A binder for this site has to reconcile three kinds of chemistry. The target offers acidic side chains that are costly to strip of water, nonpolar patches that favor being covered, and exposed backbone groups that need hydrogen-bond partners at the right distance and angle. The target is an HTH HARE-type domain-containing protein from Planctomycetota, possibly a single domain of it, and the binder is a nanobody. All structures and binding effects described here are predicted by computation, not measured.

Target sequence: MPIIDSILAACREVLEMEGDPQSPYWLASQMMEMKMWRASEHDVRAALENDIELRGGQSLFVKIGDDEWALRSWTGS

Starting nanobody: QVQLVESGGGLVQAGGSLRLSCAASGSIINLLLKGWYRQAPGKQRELVATITNGGRRNYADSVKGRFTISRDNAKNTVYLQMNSLKPEDTAVYYCRHILVDGGTGTSYWGQGTQVTVSS

Residues are numbered sequentially along each chain, not by an antibody scheme. Every swap is in the binder, and each variant is compared with the parent sequence, meaning the best design so far.

What does L32->F do in CDR1? The variant scores far below the parent sequence. L32 rests against the target's R72, W74 and T75, whereas phenylalanine trades R72 for A70. The binder's N53 also loses its contacts with target W74 and T75, suggesting that the rigid ring disturbs the neighboring CDR2 loop.

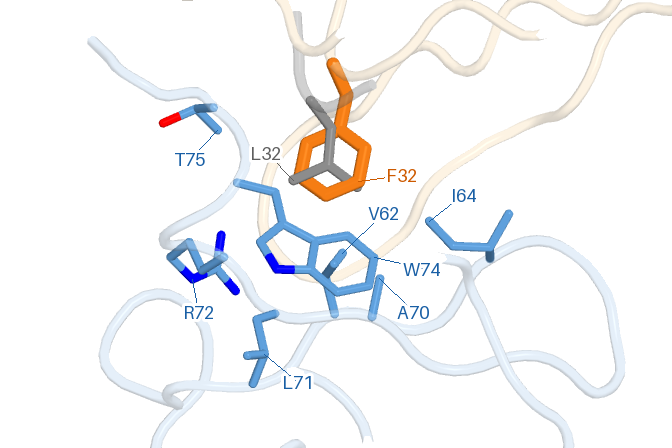
L32->F near target A70, R72, W74 and T75, with the old side chain gray, the new one orange and target residues blue. Here and below, any dashes link polar atoms that lie close in one sampled model; the text goes by what most predictions agree on, which may be fewer bonds.

How does G105->D fare in CDR3? It scores far below the parent sequence. G105 makes a backbone-to-backbone hydrogen bond with K63, on a target strand, but with aspartate no reliable complex is predicted. Such close pairing may leave little room for a side chain, especially a charged one.

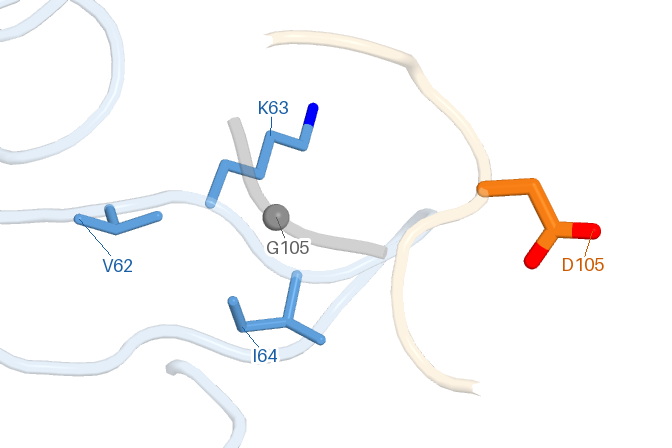
G105->D laid onto the earlier design's pose, beside target V62, K63 and I64.

What follows from R96->L, at the base of CDR3? The variant falls far below the parent sequence. R96 forms a salt bridge with the target's E68, and the leucine variant has no dependable binding arrangement. Removing a positive partner from this acidic region is the likely cost.

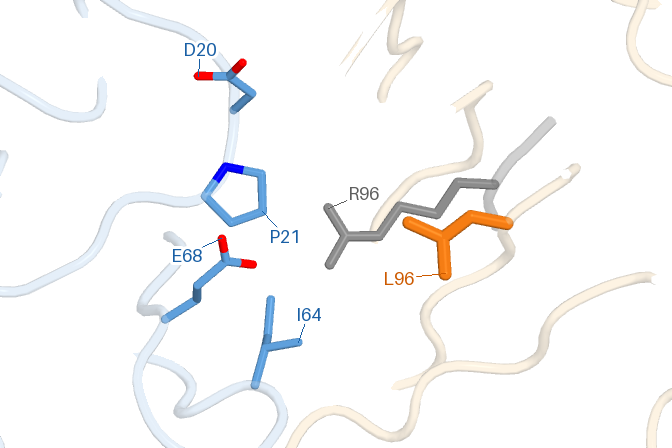
R96->L with target D20, P21, I64 and E68.

And V100->R, further along CDR3? This scores far below the parent sequence too. V100 makes a nonpolar contact with the target's V62, while arginine leaves the placement of the binder uncertain. A long, positive side chain probably suits neither that patch nor the target's nearby R72.

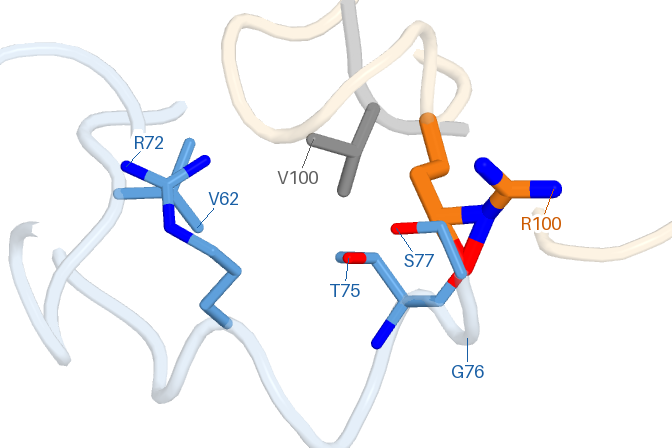
V100->R with target V62, R72 and T75.

What is the effect of L31->H in CDR1? The variant scores about level with the parent sequence, which is kept. Both side chains only graze the target's T75. Elsewhere, binder L33 gains contact with target W74, while binder V100 loses target V62 and binder G103 loses its hydrogen bond to target K63. These shifts have little net effect.

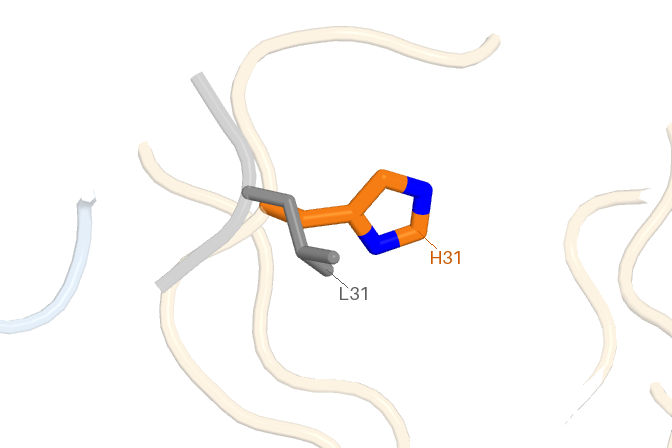
L31->H, with no target residue close enough to be drawn.

How does CDR2 respond to N53->G + R56->K? The pair scores above the parent sequence and is carried forward. Glycine gives up asparagine's hydrogen bond and packing with the target's T75 but keeps the backbone bond to its W74. Lysine, like arginine, forms a salt bridge and a hydrogen bond with target E16. No contact is gained, so an easier loop conformation is a possible explanation, though neither swap can be credited alone.

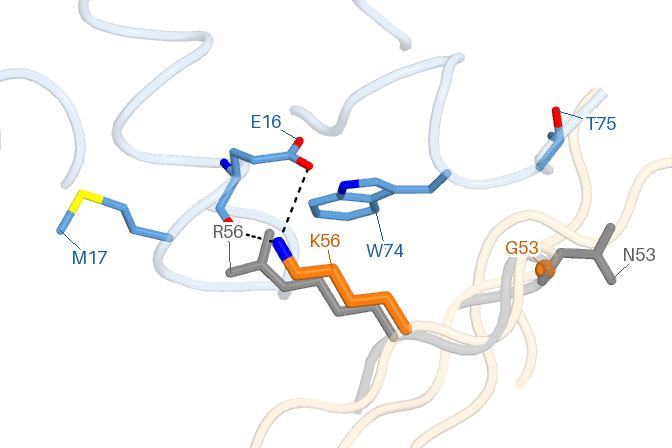
N53->G + R56->K with target E16, M17, W74 and T75.

What comes of G103->A in CDR3? It scores above the parent sequence and replaces it. Alanine retains glycine's backbone hydrogen bond with the target's K63 and adds packing against G56 in a target loop. The methyl group appears to fill a small space without disrupting the backbone pairing.

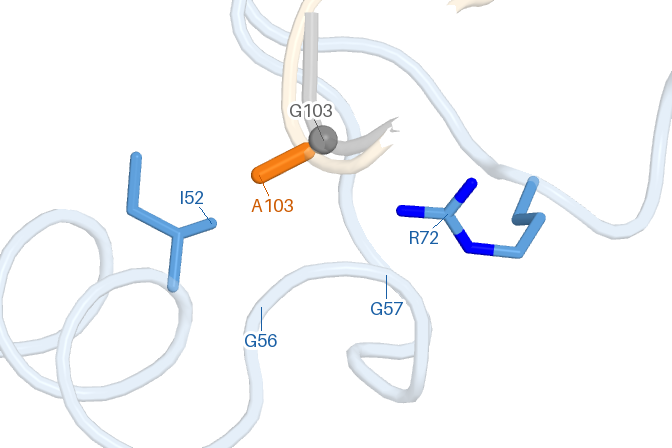
G103->A with target I52, G56, G57 and R72.

With A103 in the binder, how does G105->D do? Again it lands far below the parent sequence. Where glycine bonds to the backbone of target K63, aspartate yields no trustworthy complex, so the nearby alanine does not rescue it.

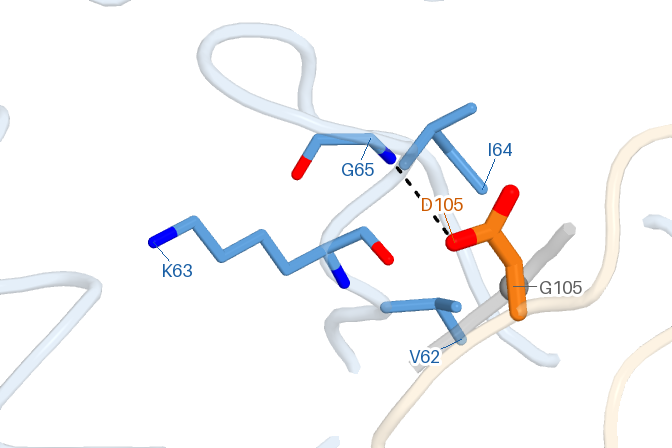
G105->D beside target V62, K63, I64 and G65.

What about N30->Q + G105->S, in CDR1 and CDR3? Together they score far below the parent sequence. N30 only brushes the target's T75, whereas glutamine packs against it and hydrogen-bonds to both it and target S77. Serine still bonds to the backbone of target K63, but glycine's backbone-to-backbone bond is gone, as is that of binder A103. Disrupted strand pairing may outweigh the new contacts, although the swaps are not tested separately.

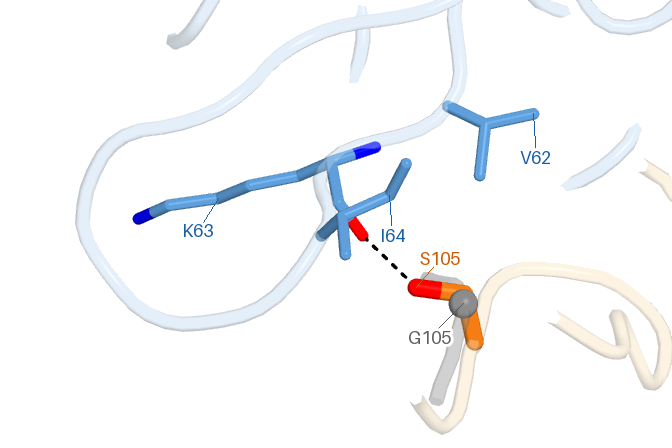
G105->S beside target V62, K63 and I64.

Where does G53->A + K56->G leave CDR2? The variant scores roughly even with the parent sequence and is not adopted. Alanine keeps the backbone bond to target W74 and adds packing on target T75. K56, by now holding only a hydrogen bond to the backbone of target E16, becomes a glycine with no lasting contact, and binder L32 loses target R72. These changes may offset each other, or each may matter little.

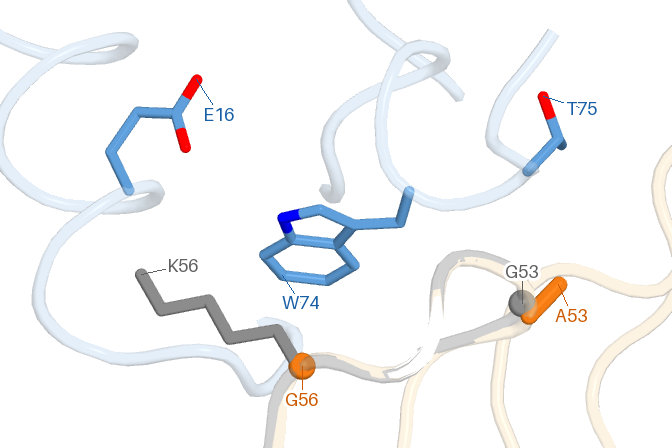
G53->A + K56->G with target E16, W74 and T75.

What happens with G53->W? The variant scores far below the parent sequence. Tryptophan preserves the backbone bond to target W74 and adds packing and a hydrogen bond with target T75. Binder G105 gains a backbone bond to target G65, while binder L32 loses target R72. The added contacts do not explain the drop, but so large a ring may strain the loop or shift the binder.

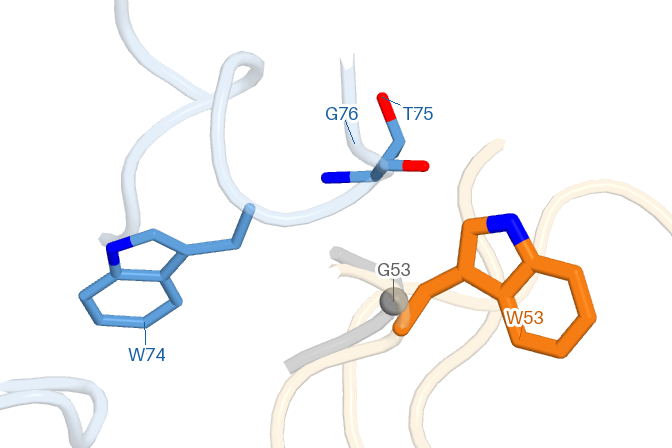
G53->W with target W74, T75 and G76.

Next door, how does G54->L perform? It scores below the parent sequence. Leucine keeps glycine's backbone bond to target W74 and adds contact with target G76. Since no contact is lost, the cost may lie in the turn itself, where glycine can adopt backbone angles that are unfavorable for leucine.

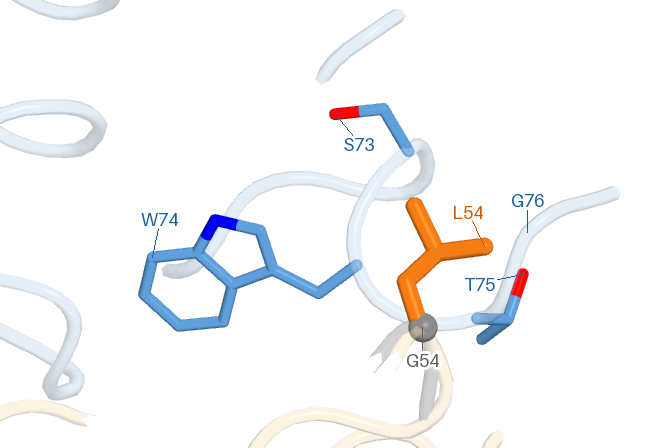
G54->L with target S73, W74, T75 and G76.

What does I98->M + V100->L bring to CDR3? The combination scores far below the parent sequence. Methionine covers target P21 and I64 as isoleucine does, and leucine keeps valine's contact with target V62 while also reaching target R72. Binder L32, however, loses target W74. Longer side chains may upset a snug fit even when they stay nonpolar, though either swap could be responsible.

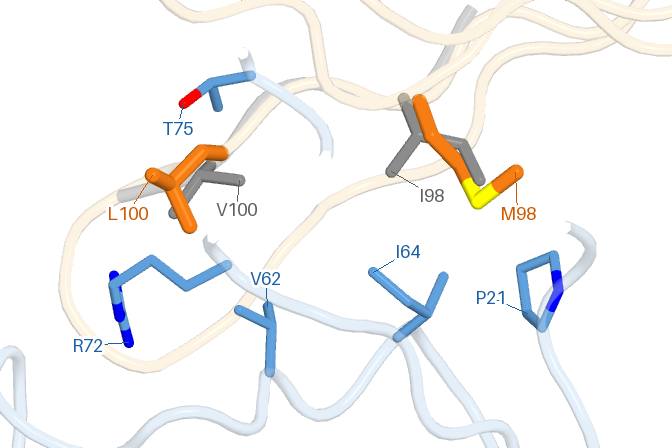
I98->M + V100->L with target P21, V62, I64, R72 and T75.

How does G105->D + S107->V turn out in the same loop? Its score is far below that of the parent sequence. G105 bonds to the backbone of target K63 and S107 lightly touches target I64, but the variant has no convincing predicted complex. Aspartate alone has that effect, so little can be learned about valine.

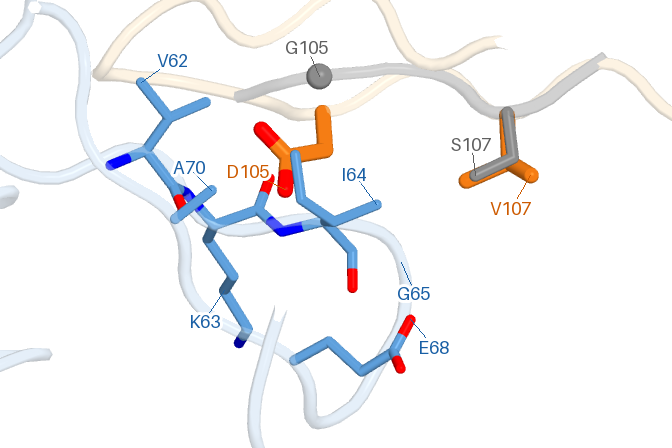
G105->D + S107->V laid onto the earlier design's pose, near target K63, I64, G65 and E68.

What does K34->Q do at the end of CDR1? The variant scores above the parent sequence and takes its place. Neither lysine nor glutamine makes sustained contact with the target, so the contacts do not explain the gain. Removing a positive charge might help indirectly, perhaps by easing repulsion within the binder.

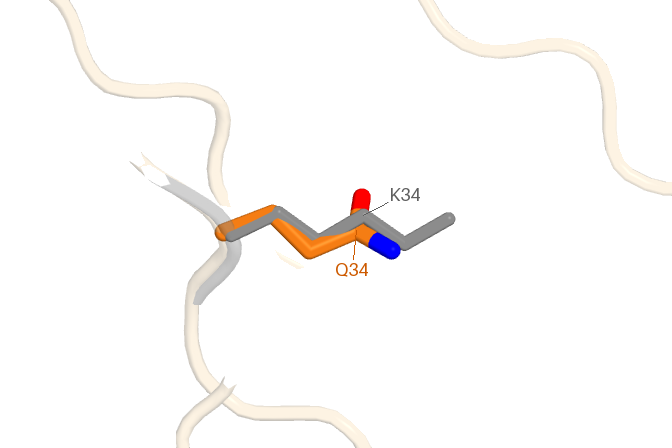
K34->Q, with no target residue close enough to be drawn.

How does G53->Y + A103->Q fare, across CDR2 and CDR3? It scores far below the parent sequence. Tyrosine keeps the backbone bond to target W74 and adds packing on target T75. Glutamine retains alanine's contacts with target G56 and K63 and reaches target I52, while binder G105 gains a backbone bond to target G65. The resemblance to the tryptophan variant points to bulk at binder position 53, but glutamine may contribute too.

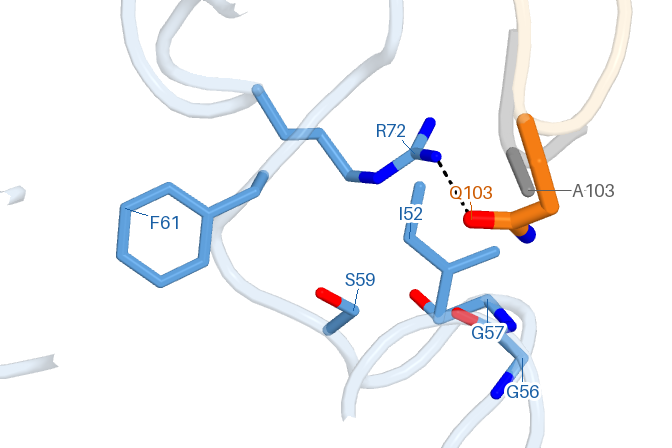
A103->Q with target I52, G56, G57, F61 and R72.

The best design overall carries K34->Q + N53->G + R56->K + G103->A. It scores far above the starting nanobody, and its interface is predicted with confidence.

Final nanobody: QVQLVESGGGLVQAGGSLRLSCAASGSIINLLLQGWYRQAPGKQRELVATITGGGKRNYADSVKGRFTISRDNAKNTVYLQMNSLKPEDTAVYYCRHILVDGATGTSYWGQGTQVTVSS

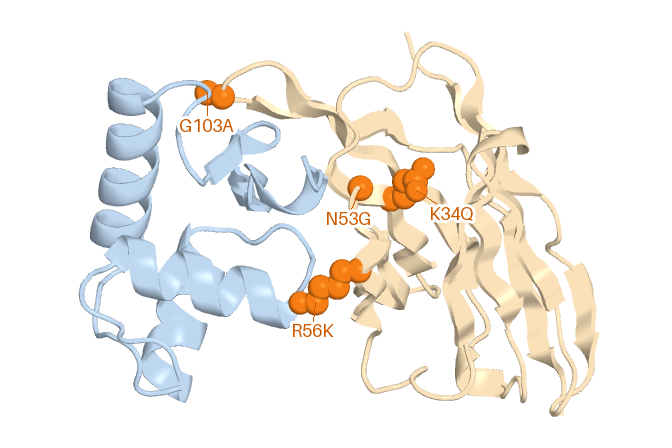
The final complex, with the target pale blue, the binder pale orange and the side chains that differ from the start as orange spheres.

For this target, the predictions favor close backbone pairing supported by modestly sized side chains. The binder's G53 and G54 bond to the backbone of target W74, its A103 and G105 to that of K63, and its G102 to R72. Glycine is preferred at binder positions 54 and 105, glycine or perhaps alanine at 53, and alanine at 103.

The nonpolar patches appear best served by the binder's aliphatic residues: L32 against target R72, W74 and T75, I98 against P21 and I64, and V100 against V62. Binder R96 supplies the positive partner for target E68, whereas the charge at binder position 56 seems less important, and position 34 does better with glutamine than lysine. The binder's L33, Y37, L47, T50, T52 and N58 complete the modelled interface around target E18 to P21 and W74, but remain untested.

The predictions disfavor aromatic rings at binder positions 32 and 53, leucine at 54 or 96, arginine at 100, aspartate at 105, and lengthening 98 and 100 together. Extra contacts alone are a poor guide here, since several variants gain them and still lose predicted binding strength.